Designing an antibody Fv against the CapF C-terminal domain

An arginine on a beta strand is the most distinctive residue of this site, offering a binder both its backbone and a long, charged side chain. It belongs to the bacterial capsular polysaccharide assembling protein CapF C-terminal domain-containing protein. All structures and binding outcomes here are computed predictions, not measurements.

Target: MSEKIIIEELPVTDLFLRRKRLIQERGVLALIEDGFSMRHLGYFSLKKGPDFFRGGHFHEKKIERFYIISGRLRVEFVDLETATRGEVEVREGMCVAIHPNCAHRFSAEEDGQVIEYYDSDYDPDDDKRYDFPR

Starting Fv: VH: EVQLQESGPSLVKPSQTLSLTCSVTGVSVTSEDLNWIRKFPGNKFEYMGYINSLGVYYYNPSLKSRISFTRDTSKNQFYLKLNSVTTEDTATYYCAIEKRNIWGAGTTVTVSS VL: DVVMTQSPVSLPVSLGDQASISCRSSQSLYGKYAGTQLHWFLQKPGQSPKLLIYKVSNRASGVPDRFSGSGSGTDFTFKISRVEAEDLGVYFCFQRTLTSETFGGGTKLEIK

Predicted structure:
């Protein structure tokens, strides 16, 4: 199995877990991370459209992490270390980790909102462009 | 021991959907990357794609609009659907676990009216 | 669209002979991160394909030492140092780059 893209669906439960979702009449509470050494936190939205993408890059050092707040997104990727290509759908309530040397970009099947985060300082030199074919 | 066996129709008419099953024994379909490869008349192979335990998939761009893979964990089976077939889809179809160097015996599908 | 050209198409041998099969790609198979993903398979009569050599020169598990691979860039060679009857069949090279994955046309190894 490829270890470059890790997907976890947060459990929906009333149990006392450090990472979970509560879905209630009043709304959703998501406990995304607990004890994570978060040095970078960002947010993006992405509308459905033929030319609307986020990413088109890879990192040589950092593991980039995402939580899908809403929507349904497609992650296209290329594992540069195995020459393996692929894609996967990610949706509301999922956490995604993308390991180094894995080129990726997001597109939306349904308009989405995403939190992105990682445990290192932002480094513009660790952001390598990758041109996905259309 | 790990074994793969393909099954499905031996004859499909043009414009129909080809549906094939890969039955897996000795390992769970959720623990492996399951691949489809086909061999045309004349010893020409084509890599069709894979799906893994997380639902990550890849389809060869030549087939991308027509192909899909699914799994059924309760039956330990892996499925191929290929829409809108033509006579050019006549081939022997293999399922495989590349990491283990394990292939099914193959199933021959003829597309003919 | 990486085209893989194998030669010869047919290779008649006597048992015990050395066999050599060439595979040429239409563009370099070298990748900065992945190296050279050039592999060799054998399909024996009535059987499914089996991987013999991966990443140019590495033998798959259980593959005898008489099988070897070499090459770089666009030119690759597969060799059998001493052909045995169980080695007969069709040999294929296969490449995977970041944009393409294609097989060669095959080389039939047969008794002359």
């Amino acid at each position: 199995m490829s270890e470059k893209i890790i997907i976890e669906e947060l459990p929906v439960t009333d149990l006392f877990l450090r990472r979970k979702r509560l879905i209630q009449e009043r709304g959703v509470l998501a406990l995304i991370e607990d004890g994570f050494s978060m040095r970078h936190l960002g947010y993006f939205s992405l509308k459905k459209g033929p030319d609307f993408f986020r990413g088109g890059h890879f990192h040589e050092k950092k593991i980039e992490r995402f939580y899908i707040i809403s929507g349904r997104l497609r992650v296209e990727f290329v594992d540069l270390e195995t020459a393996t290509r692929g894609e996967v759908e990610v949706r509301e309530g999922m956490c995604v980790a993308i390991h180094p040397n894995c080129a990726h970009r997001f597109s939306a099947e349904e308009d989405g909102q995403v939190i992105e985060y990682y445990d290192s300082d932002y480094d513009p030199d660790d952001d390598k462009r990758y041109d996905f074919p259309r | 021991e790990v074994q793969l066996q393909e099954s499905g129709p031996s004859l499909v008419k043009p414009s129909q959907t080809l549906s094939l099953t890969c039955s897996v024994t000795g390992v769970s379909v959720t623990s492996e990357d399951l691949n489809w490869i086909r061999k045309f008349p004349g010893n020409k192979f084509e890599y069709m794609g894979y799906i893994n335990s997380l639902g990550v998939y890849y389809y060869n761009p030549s087939l991308k609009s027509r192909i899909s893979f699914t799994r059924d964990t309760s039956k330990n089976q892996f499925y191929l659907k290929l829409n809108s077939v033509t006579t050019e889809d006549t081939a022997t179809y293999y399922c495989a676990i590349e990491k283990r160097n394990i292939w099914g015996a193959g199933t021959t599908v003829t597309v003919s009216s | 669209d990486v085209v893989m050209t194998q030669s010869p198409v047919s290779l008649p041998v006597s048992l015990g002979d050395q066999a050599s099969i060439s595979c040429r790609s239409s563009q370099s198979l070298y990748g900065k991160y992945a190296g050279t993903q050039l592999h060799w398979f054998l399909q024996k009569p009535g059987q499914s394909p089996k991987l013999l050599i991966y990443k140019v020169s590495n033998r798959a598990s259980g593959v005898p030492d008489r099988f070897s691979g070499s090459g770089s860039g666009t030119d690759f060679t597969f060799k059998i140092s001493r052909v045995e009857a169980e080695d007969l069949g069709v040999y294929f090279c296969f490449q995977r780059t970041l944009t393409s994955e294609t097989f060669g046309g095959g080389t039939k190894l047969e008794i002359k």

Numbering runs sequentially along each chain, and antibody residues are marked VH or VL. The arginine is target R85, which starts out hydrogen bonded to VH Y50, VH Y58 and the backbone of VL L98. CDR-H2 lies along target R85 to V88, while CDR-L1 covers target L80 to T82 and reaches E60. Each design is built on, and compared with, the current lead.

Design 1. VH Y57->F + VL G31->Q + VL Y33->K is predicted to be helpful and becomes the current lead. In CDR-L1, lysine turns the tyrosine's hydrogen bond with target E60 into a salt bridge, giving up target F58 but lying against L80, E81 and N101. That plausibly suits this acidic patch. VH F57 keeps its backbone bond and packing with target E87 but loses the side-chain hydrogen bond, and VL Q31 only grazes target A83. This comparison cannot divide the credit.

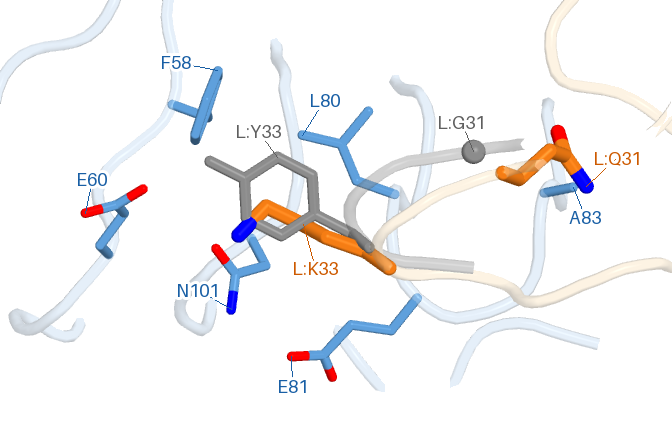
VL Y33->K and VL G31->Q near target E60, L80, E81 and A83, with old side chains gray, new ones orange and target residues blue. Only one of the repeated predictions is pictured each time, with dashes for its possible hydrogen bonds; the text goes by what most predictions agree on, which may be fewer bonds.

Design 2. VH Y50->A + VH Y58->H + VL K33->R is predicted to be very harmful, leaving no reliable model of the complex. Both CDR-H2 tyrosines had hydrogen bonded to target R85, so losing them is a likely cause. Arginine keeps the charge facing target E60, but its own effect is hidden.

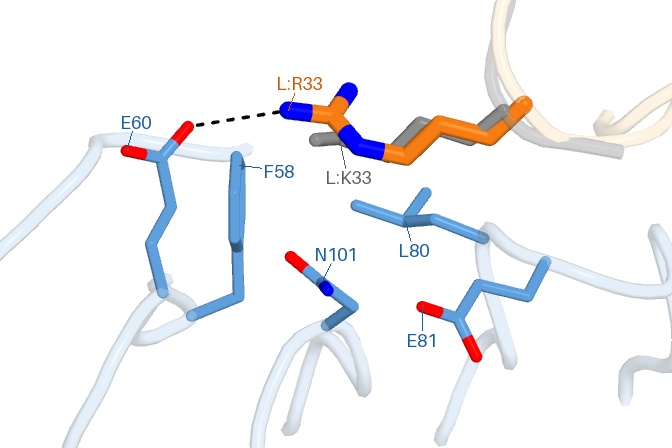
VL K33->R beside target E60, L80, E81 and N101.

Design 3. With VH Y50->L + VH F57->T + VL Q37->I, the change is predicted to be very harmful, and the binding position becomes uncertain. Leucine cannot make the tyrosine's hydrogen bond to the target R85 backbone, and threonine offers target E87 less surface than a ring. VL Q37 had only brushed target T82 and A83. Any of these could contribute.

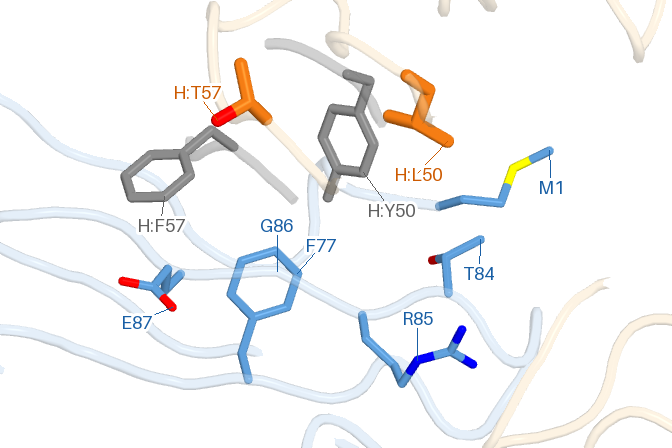
VH Y50->L and VH F57->T along target T84 to E87.

Design 4. VH F57->Y, a return to the starting residue, is predicted to be harmful. The hydroxyl restores the hydrogen bond to target E87 and the other contacts remain, yet phenylalanine does better. Perhaps the bond does not repay the cost of taking both polar groups out of water.

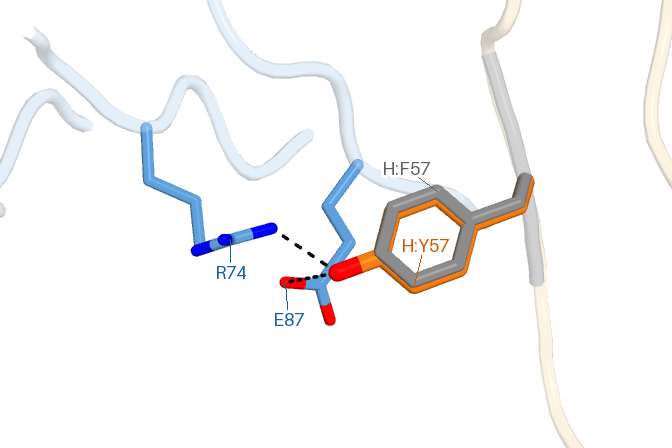
VH F57->Y with target R74 and E87.

Design 5. The combination VH D33->V + VH G55->T + VL S100->R is predicted to be very harmful. VH 33 still touches target M1, the other two sites remain peripheral, and VL L98 slips off target V78. These small shifts explain little. Possible causes include strain from replacing a loop glycine and repulsion between the new arginine and target R85.

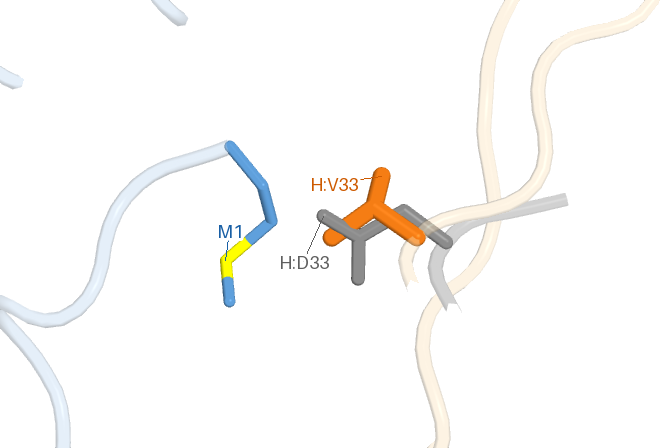
VH D33->V beside target M1.

Design 6. On its own, VH F57->Q is predicted to be very harmful, and no dependable binding mode emerges. Glutamine could in principle hydrogen bond to target E87, but it is flexible and lacks a broad face. The ring's packing appears more valuable than a polar partner.

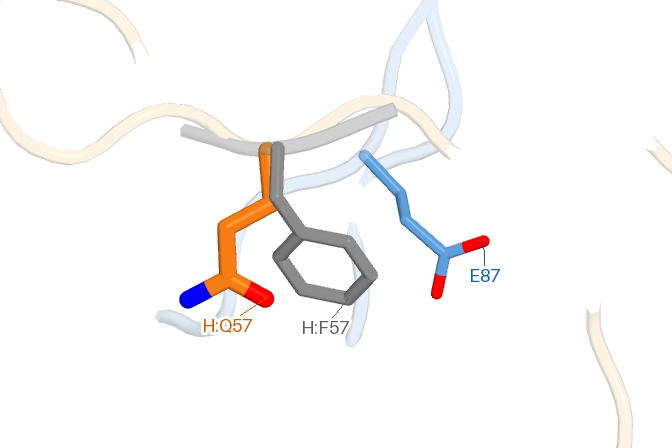
VH F57->Q beside target E87.

Design 7. VH Y58->E is also predicted to be very harmful, with no trustworthy placement of the Fv. An acid looks like a natural partner for target R85, but the tyrosine both hydrogen bonded to that residue and lay against it and G86. Opposite charge apparently cannot replace that fit.

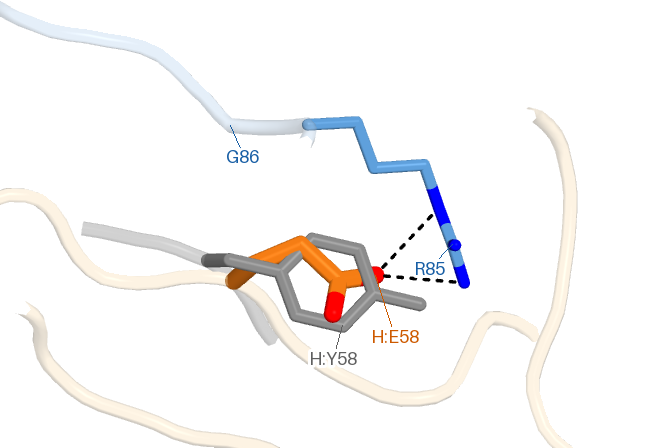
VH Y58->E beside target R85 and G86.

Design 8. The CDR-H1 replacement VH S31->D is predicted to be helpful and joins the current lead. Neither residue holds a steady contact with the target, and VL L98 loses its contact with target V78, so the contacts do not explain the gain.

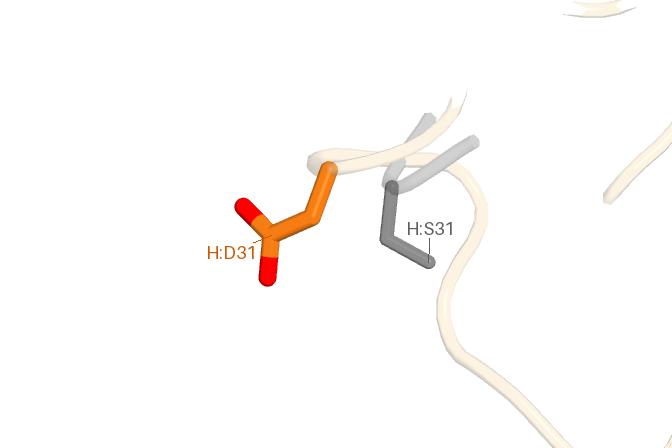
VH S31->D, with no target residue close enough to draw.

Design 9. VL T99->E is predicted to be harmless but no improvement, so it is not kept. The CDR-L3 threonine had hydrogen bonded to target R85 through its backbone, whereas glutamate merely skims that residue and forms no salt bridge. Meanwhile, VL L98 trades target L80 for V78.

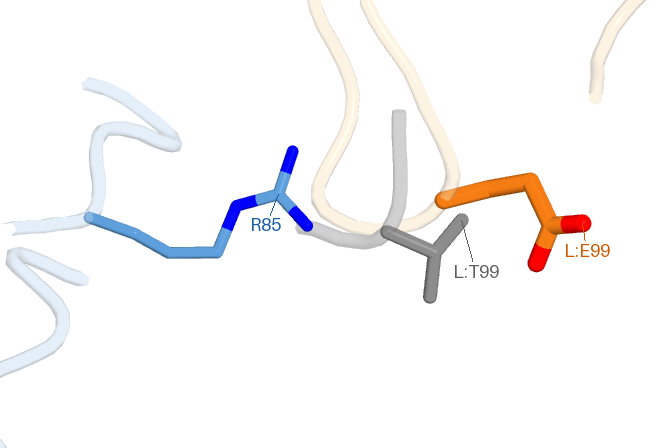
VL T99->E beside target R85.

Design 10. Together, VH V56->F + VH Y58->D + VL R96->T are predicted to be very harmful, and the complex cannot be modelled with confidence. An acid again replaces the tyrosine at target R85, echoing design 7. Phenylalanine may also crowd the place valine filled against target F77 and V88, and threonine may not reach target A83.

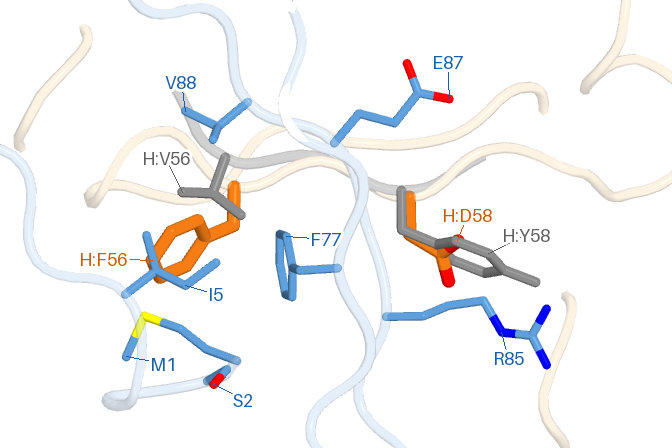
VH V56->F and VH Y58->D near target F77, R85 and V88.

Design 11. VH D33->Y + VH F57->W + VL R96->M is predicted to be very harmful. The larger rings do add contacts: tyrosine hydrogen bonds to target E3, and tryptophan spreads onto target V88 and E89. However, VH K99 loses its salt bridge with target E3, VL K33 leaves target E81, and methionine only skims target A83. The added bulk may displace better interactions.

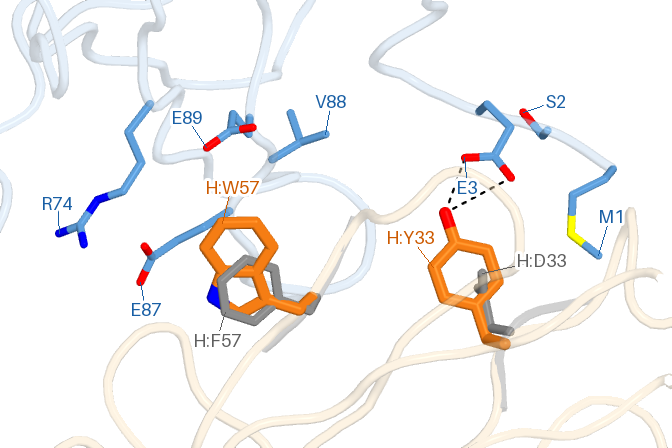
VH F57->W and VH D33->Y near target M1, E3, E87, V88 and E89.

Design 12. VH N52->Q alone is predicted to be harmful. Asparagine had no steady contact, while the longer glutamine touches target M1 and hydrogen bonds to the backbone of target S2. Holding a probably mobile N-terminus may carry a cost, though the contacts themselves show no problem.

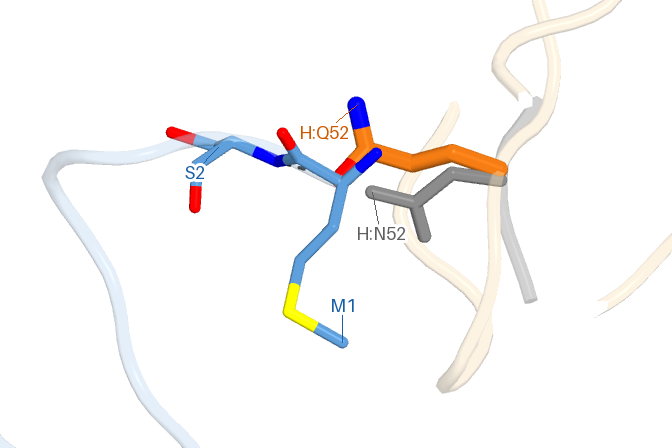
VH N52->Q beside target M1 and S2.

Design 13. The set VH D33->Y + VH G55->D + VH F57->P is predicted to be very harmful and yields no credible complex. Proline removes both the ring and the backbone NH at the position paired with target E87, while aspartate brings a like charge near that glutamate. The tyrosine's share cannot be separated out.

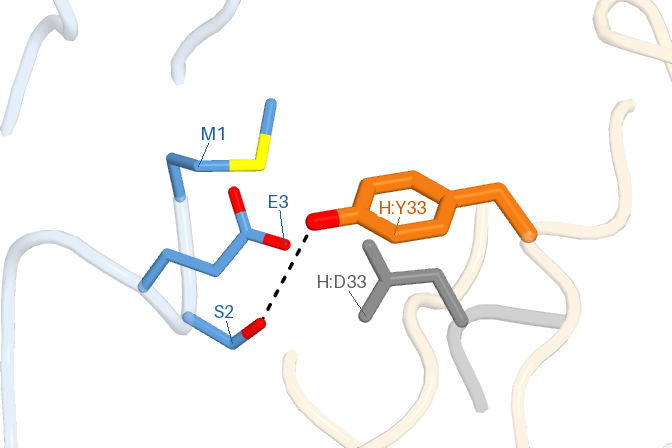
VH D33->Y near target M1, S2 and E3.

Design 14. VH N52->Q + VH L54->N + VH N101->Q is predicted to be helpful and becomes the current lead. VH Q52 again bonds to the target S2 backbone, now without resting on M1. Position 54 still just grazes target V88, and VH 101 in CDR-H3 has no steady contact. Since VH Q52 alone was unfavorable, the gain seems to need one or both companions, perhaps through a change in loop shape.

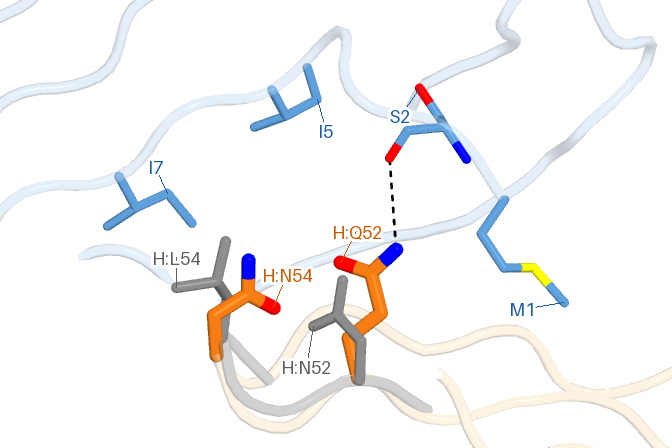
VH L54->N and VH N52->Q near target M1, S2, I5 and I7.

Design 15. Replacing VH N35->Y is predicted to be harmful. The tyrosine reaches target M1, where asparagine had no lasting contact. As in design 12, new contact with M1 brings no net benefit, and the ring may crowd neighboring antibody residues.

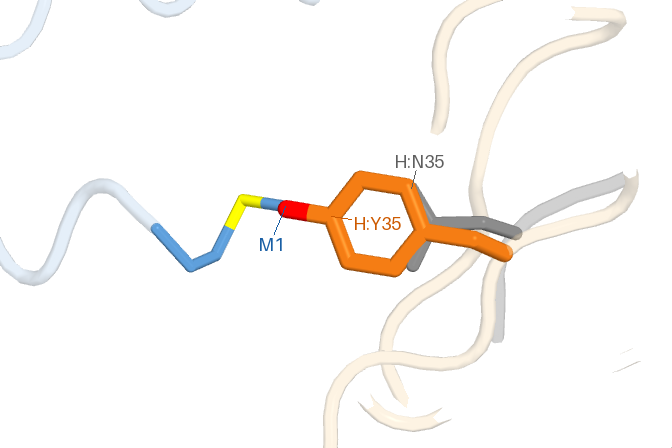
VH N35->Y beside target M1.

Design 16. VL R96->F is predicted to be harmful. Both side chains rest against target A83, so the contacts leave the drop unexplained. Arginine's charge or flexibility may suit this CDR-L3 position better.

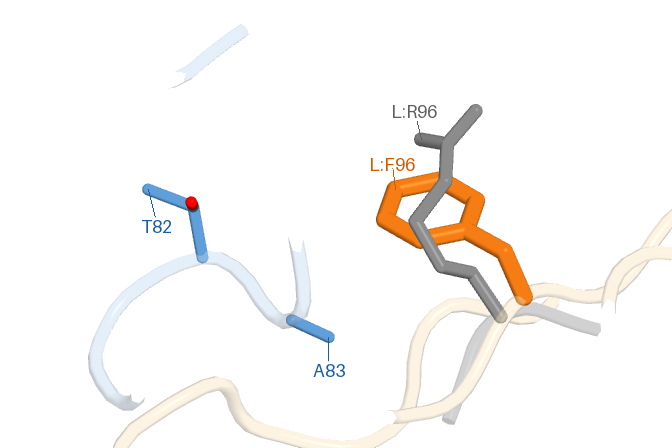
VL R96->F beside target T82 and A83.

The best overall is design 14, predicted to bind far better than the start. It carries VH S31->D + N52->Q + L54->N + Y57->F + N101->Q and VL G31->Q + Y33->K.

Final Fv: VH: EVQLQESGPSLVKPSQTLSLTCSVTGVSVTDEDLNWIRKFPGNKFEYMGYIQSNGVFYYNPSLKSRISFTRDTSKNQFYLKLNSVTTEDTATYYCAIEKRQIWGAGTTVTVSS VL: DVVMTQSPVSLPVSLGDQASISCRSSQSLYQKKAGTQLHWFLQKPGQSPKLLIYKVSNRASGVPDRFSGSGSGTDFTFKISRVEAEDLGVYFCFQRTLTSETFGGGTKLEIK

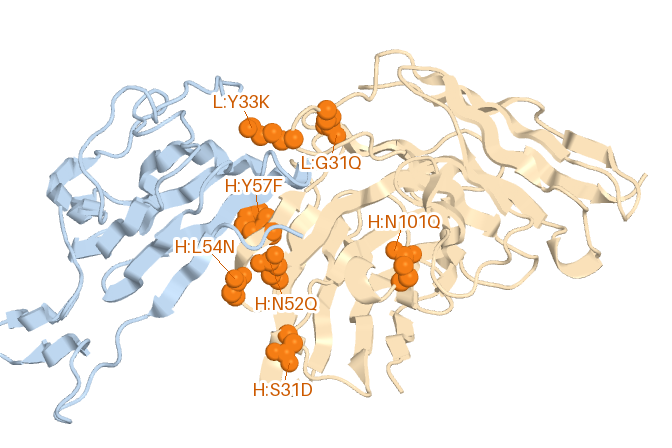
The final complex, with the target pale blue, the Fv pale orange and side chains that differ from the start as orange spheres.

The predictions favor a binder that surrounds target R85. Keep tyrosine at VH 58, where even glutamate fares badly, and probably at VH 50, which was only changed in combinations. In the final model, the backbones of VL L98 and T99 also bond to R85, and VL E101 forms a salt bridge with it.

Further along the strand, target E87 favors backbone pairing and a plain phenyl ring at VH 57. The favored design also sets a compact VH V56 against target F77 and V88, VL K33 opposite target E60, the VL A34 backbone against that of target L80, and VL R96 on target A83.

Avoid trading the CDR-H2 rings for small or polar residues, adding bulk merely to reach target M1, or assuming that another hydrogen bond will improve predicted binding.